# Editing a minibinder against a CheC-like domain

The target is a CheC-like protein domain-containing protein from unclassified Candidatus Omnitrophota.

Target sequence: MQDEMDILKEVGTIAAAHGGIALSEILDRRINLIIPSVDMVSCSEMSNKLGKGRIGIAVIFKLLTGLKGNAVFILDEKNAFKLISMSQKTKNDEKSSAVLTEVGLSALKEIGNIVTGAYLSAIGIMLKKVILTYPPTLISGTMDEVFNLAISSSKAGDFALLIEAIFEEADEKIEGGFYLIISEESAADIKTACKQMLEDINKK

Starting binder sequence: LFVFDDDDDDELDEIEDFAEKQYENFLSFFFFLLREALANSSSDGDDGDDFLFILFFRAFSLIEEMTKRFEEVFEELKKKR

Every structure here, and every gain, loss or tie, is a computational estimate rather than a measurement.

## 1. F2W and S28Y

What happens when the starting binder, our first template, takes on larger rings through F2W and S28Y?

Result: The pair is predicted to be harmless, with no gain, so the template stays. Binder position 2, in the N-terminal loop, hydrogen-bonds backbone to backbone with target S140, which tryptophan does equally well. In helix 1, Y28 gives up serine's hydrogen bond to target H18 at no evident cost.

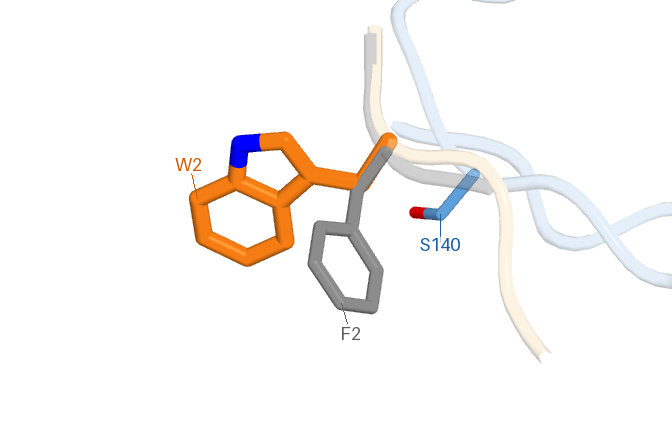
F2W beside target S140, with the old side chain gray, the new one orange and the target blue. Dashes in these pictures mark polar contacts in a single prediction; a bond that most other predictions lack is treated as absent in the text.

## 2. F2Y and E14T

How does the binder respond to F2Y with E14T?

Result: The modelled interaction is about as strong as before, and neither edit is kept. Y2 preserves the backbone bond to target S140, while T14, like glutamate, only grazes target P135. The salt bridge from binder D5 to target K109 disappears, so it may be dispensable.

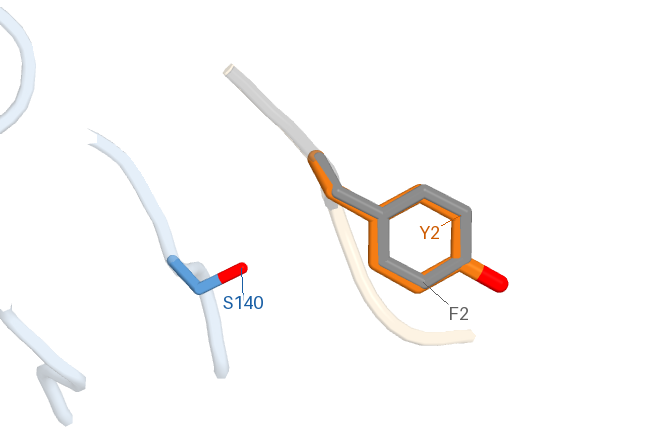
F2Y next to target S140.

## 3. D50A and R69I

What comes of removing two charges from helix 2 with D50A and R69I?

Result: The modelled interaction gets stronger, and this mutant becomes the template. I69 lies against target T65 and V130, as arginine did, and a nonpolar side chain plausibly suits the valine better. A50 has no lasting contact, where aspartate brushed target K204. Binder R58 also gains a hydrogen bond to the backbone of target I125. The two edits' shares cannot be separated.

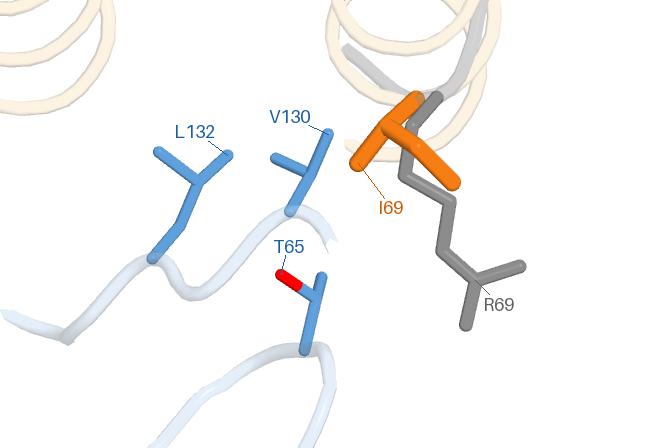
R69I with target T65, V130 and L132.

## 4. F4L and R58F

Suppose the loop loses a ring through F4L and helix 2 gains one through R58F. What follows?

Result: This is expected to reduce affinity, so both edits are dropped. L4 keeps phenylalanine's contacts around target L100, L105 and L138 and adds target I57. F58 still rests on target I125, K128 and M197, but cannot reproduce arginine's salt bridge to target D200 or its hydrogen bonds to the backbone of target I125 and M126. That polar loss is the likelier cause.

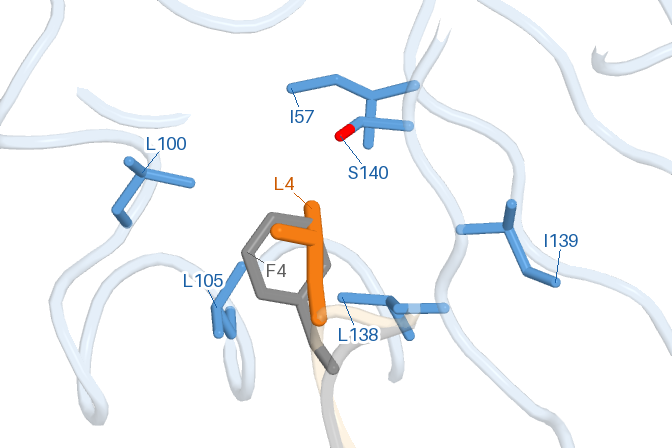
F4L among target I57, L100, L105 and L138 to S140.

## 5. F2Y, Q22H, L52R and R58Q

Where do F2Y, Q22H, L52R and R58Q take the design?

Result: The mutant is inferior by the score and is set aside. Y2 and H22 retain their hydrogen bonds to target S140 and T133, respectively, and R52 forms a new salt bridge with target E10. Q58 keeps the bonds to the target backbone but, being neutral, loses the salt bridge to target D200. Charge at binder position 58 may therefore matter.

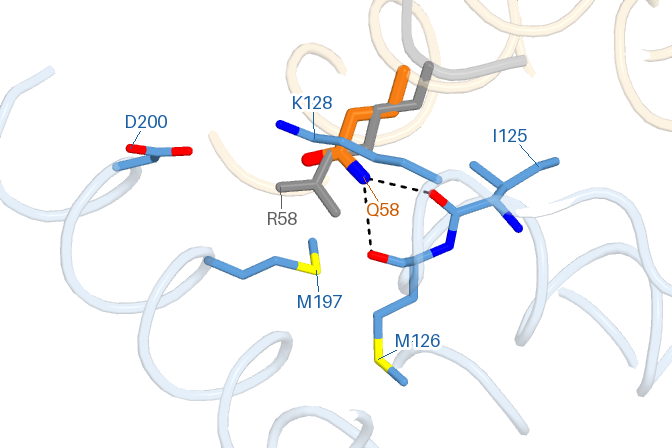
R58Q with target I125, M126, K128, M197 and D200.

## 6. F4I, E14A, F18W and R58K

What is the effect of combining F4I, E14A, F18W and R58K?

Result: The combination is computed to be unfavorable, and the template stands. I4 no longer reaches target L100 or L105, and A14 leaves target P135. W18 keeps most of phenylalanine's packing and hydrogen-bonds to the backbone of target T133 and Y134. K58, though positive, merely touches target I125, suggesting that arginine's reach and branched hydrogen-bonding tip count as well as its charge.

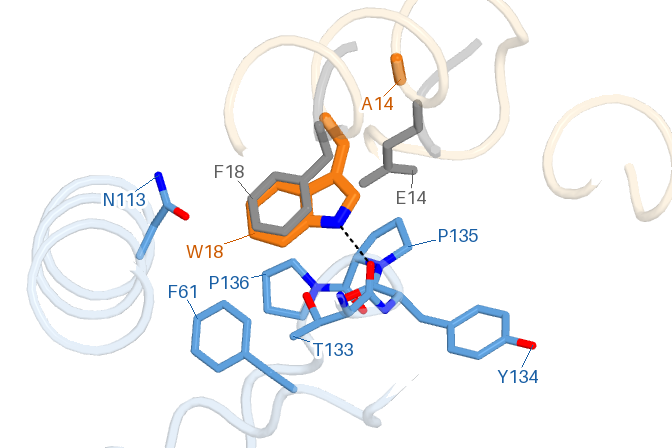
F18W and E14A near target F61, N113 and T133 to P136.

## 7. D6K, L62Q, E65Q and E76I

How does the design fare with D6K in the loop and L62Q, E65Q and E76I in helix 2?

Result: The modelled interaction gets much weaker, and the edits are discarded. The binder adopts a different pose. L62 had nestled against target I125 and K128 to V130, with E65 also on target V130. Both glutamines now hydrogen-bond to target S121, I76 meets target I14, and K6 remains out of contact. Losing a hydrophobic anchor at position 62 could explain the move, though no mutant isolates it.

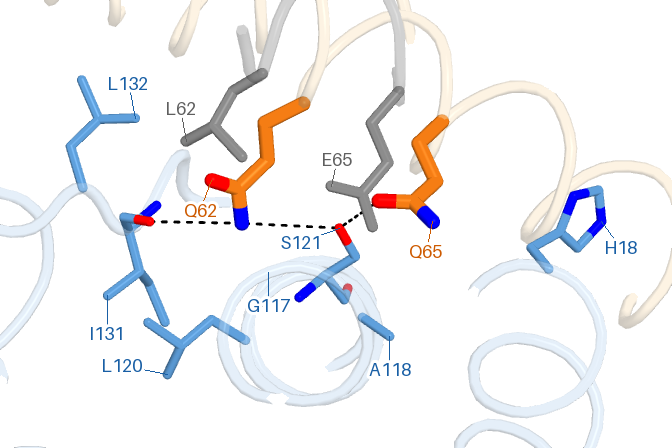
L62Q and E65Q near target S121, I131 and L132, with the old binder laid onto the new pose.

## 8. F4Y, E14V, Q22N and E76Q

What should we expect from F4Y, E14V, Q22N and E76Q?

Result: They are predicted to be very harmful and are not adopted. Yet Y4 keeps its packing and adds a hydrogen bond to target S140, V14 still touches target P135, N22 still bonds to target T133, and Q76 stays clear. Helix 1 loses some contact with target H18, S121 and Y134, but the contacts do not account for so large a drop.

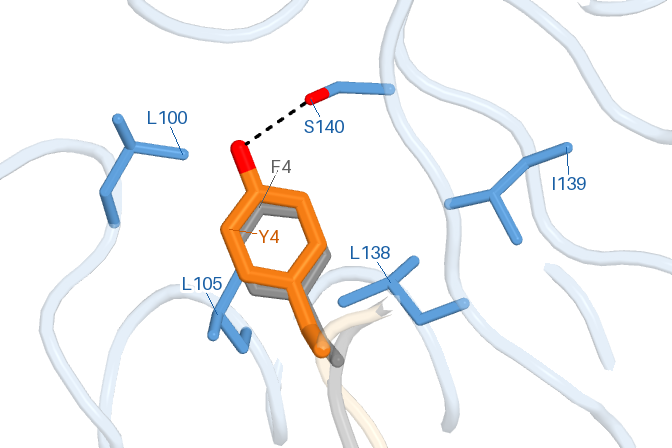
F4Y among target L100, L105 and L138 to S140.

## 9. F4I and F29L

What if two phenylalanines become aliphatic, through F4I and F29L?

Result: Predicted affinity falls, so both rings stay. I4 loses target L100. In helix 1, L29 holds on to target H18, S121 and I125 but falls short of target I14 and A15. The larger ring probably spans these two target helices better, although either edit could contribute.

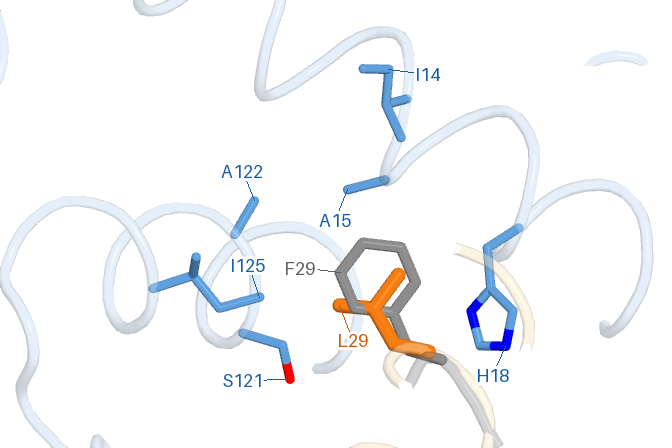
F29L with target I14, A15, H18, S121 and I125.

## 10. L1H, F4M, Q22S and F51V

How do L1H, F4M, Q22S and F51V compare with the template?

Result: By the score they roughly tie, and the template is retained. The binder's first four residues let go of the target, S22 loses the hydrogen bonds to target T133, and V51 keeps target E10, V11 and I14 but not I201. Small packing gains elsewhere may compensate. Still, the tie cautions against calling the loop or Q22 essential.

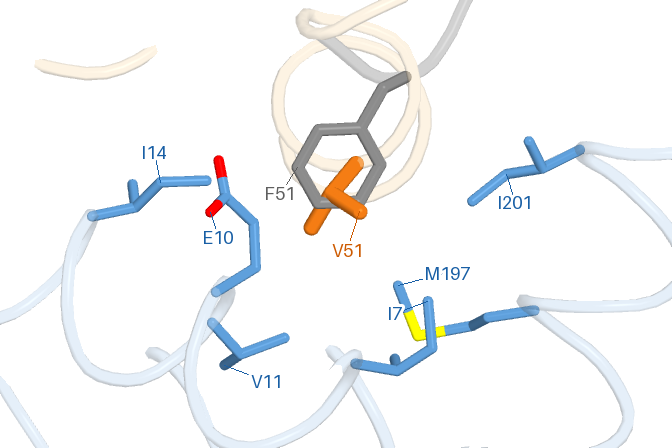
F51V near target E10, V11, I14 and I201.

## 11. N25F, D47N, F51T and L55V

What do N25F in helix 1 and D47N, F51T and L55V in helix 2 bring?

Result: Together they are expected to enhance affinity, and all four enter the template. Asparagine 25 only skimmed target H18, whereas F25 covers target H18, I114, G117 and A118. Glycine and alanine leave room on a helix face that a ring can fill. T51 trades packing on target V11 and I14 for a hydrogen bond to target E10. V55 keeps target V11 and swaps M197 for I125, while N47 makes no lasting contact. F25 is a plausible source of the gain, but is not tested alone.

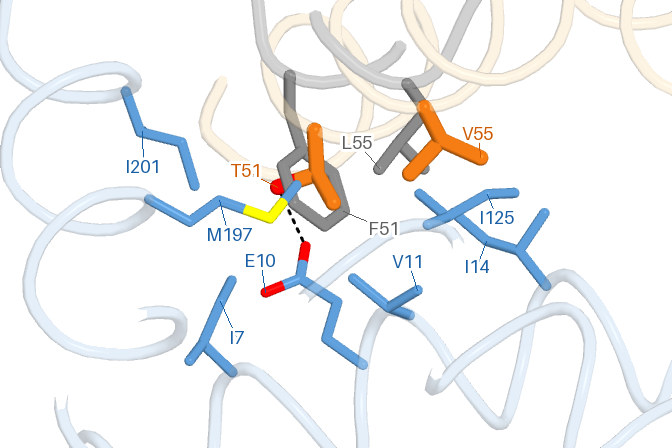
F51T and L55V near target E10, V11, I14, I125, M197 and I201.

## 12. F18M, R58K, E65R and V73G

How does this template take F18M, R58K, E65R and V73G?

Result: The set is computed to be strongly unfavorable and is rejected. M18 retains target F61 and P135 but loses N113, Y134 and P136. K58 again misses target D200 and the backbone bonds, while remaining near the like-charged target K128. R65 exchanges packing on target V130 for a bond to the backbone of K128. G73 abandons target L64, and glycine may also loosen the helix.

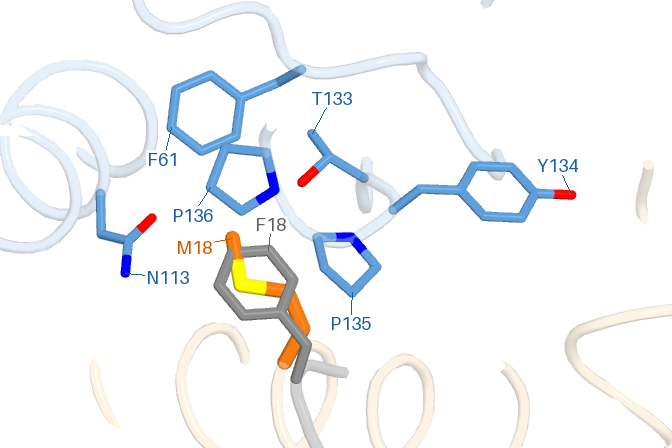
F18M with target F61, N113 and T133 to P136.

## 13. F2L and N47R

Do F2L and N47R make a difference?

Result: Expected affinity is essentially unchanged, and so is the template. L2 makes the same backbone bond to target S140 as the aromatic residues did, consistent with its side chain mattering little. R47, like asparagine, finds no steady partner on the target.

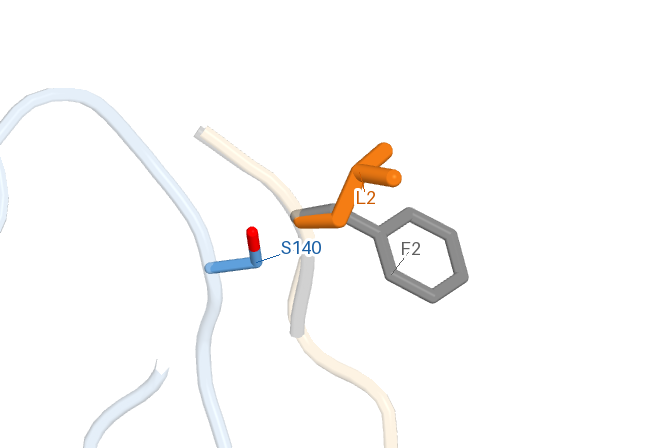
F2L beside target S140.

## 14. F4L, T51S, A59E and I69L

What results from F4L, T51S, A59E and I69L?

Result: The mutant is far inferior by the score and goes no further. L4 loses target L100, S51 loses the hydrogen bond to target E10, and L69 stays on target V130. Alanine 59 lay near hydrophobic target I125; glutamate instead pairs with target K204. The pose shifts, and binder I54 comes off target M197, D200 and I201. Perhaps the new charge displaces helix 2, costing more than its salt bridge returns.

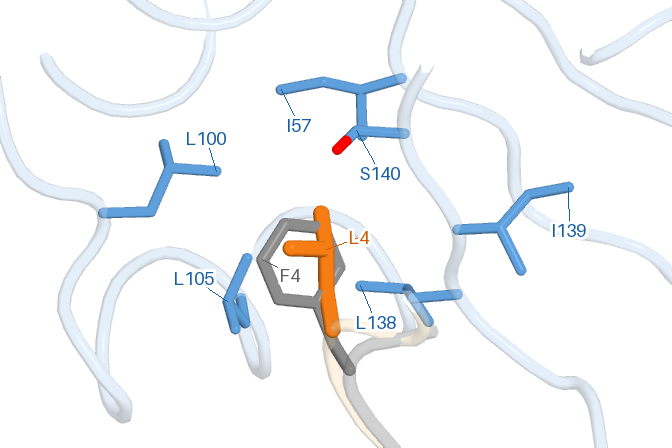
F4L with target L100, L105 and L138 to S140.

## 15. L1E, F25Y, L33I and V55I

What about L1E, F25Y, L33I and V55I?

Result: These are predicted to be neutral, so none is carried forward. Y25 covers the same target patch as phenylalanine, I55 adds target M197, and position 33 remains marginal. E1 leaves target E145, possibly through repulsion, and the loop loses several contacts, again without a net penalty.

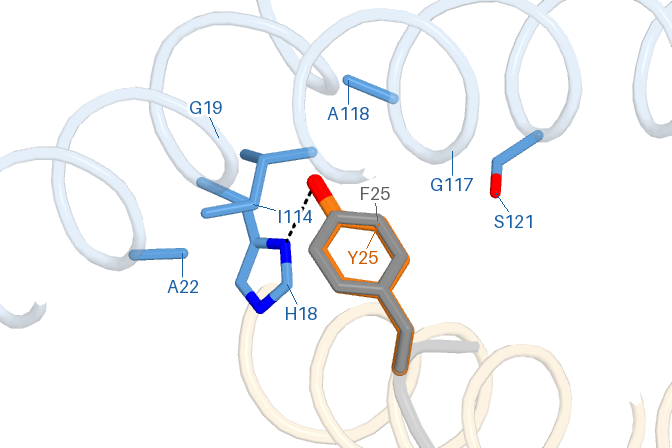
F25Y over target H18, I114, G117 and A118.

## 16. L1M, A50H, L52F and L62F

How do L1M, A50H, L52F and L62F play out?

Result: The modelled interaction weakens, and the template holds. H50 and F52 make fuller contact with target I201 and I14, respectively. M1 leaves target E145 and the loop loosens, as it did harmlessly in mutant 15. F62 keeps target K128 and K129 but loses I125, hinting that leucine's shape fits this site better.

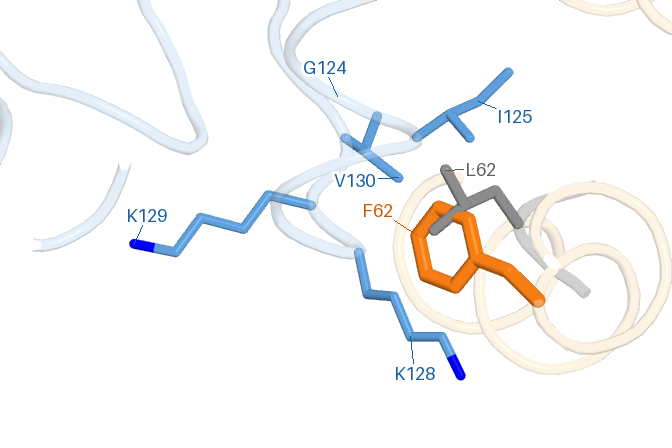
L62F with target I125 and K128 to V130.

## What the target wants

The best design is mutant 11, carrying N25F, D47N, D50A, F51T, L55V and R69I. It is far superior to the start by the score, and its interface is predicted with confidence.

Final binder sequence: LFVFDDDDDDELDEIEDFAEKQYEFFLSFFFFLLREALANSSSDGDNGDATLFIVFFRAFSLIEEMTKIFEEVFEELKKKR

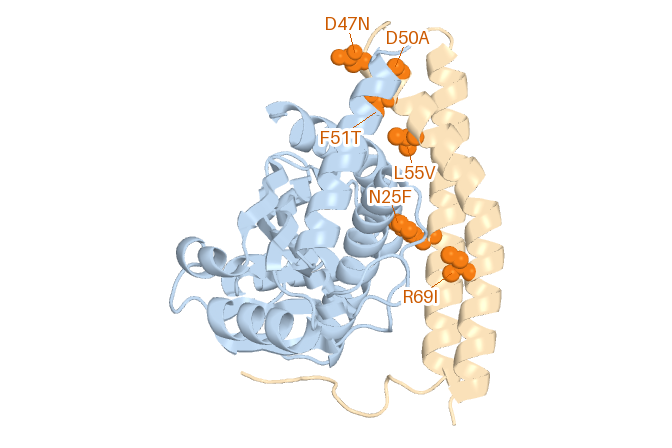
The final complex, with the target pale blue, the binder pale orange and the side chains changed from the start as orange spheres.

Since edits always come in groups, preferences at single positions are inferences. On binder helix 1, the predictions favor aromatic rings: F18 against target F61 and Y134 to P136, phenylalanine or tyrosine at 25 over target G117 and A118, and F29 between target I14 and I125. The unedited F26 and F32 extend this face.

On helix 2, they favor arginine at 58, which engages target D200 and the backbone of target I125 and M126. Every mutant replacing it fares worse. Aliphatic residues suit positions 54, 55, 62 and 69, along target I201, V11, I125 and V130, and threonine at 51 can hydrogen-bond to target E10.

Binder positions 1, 2 and 47 appear permissive. Phenylalanine is the safest choice at 4, although one mutant loses its contacts and still ties. The predictions argue against smaller side chains at 18 and 29, glutamine or phenylalanine at 62, and glutamate at 59. They also show that a new salt bridge need not improve a design, especially when existing packing is lost.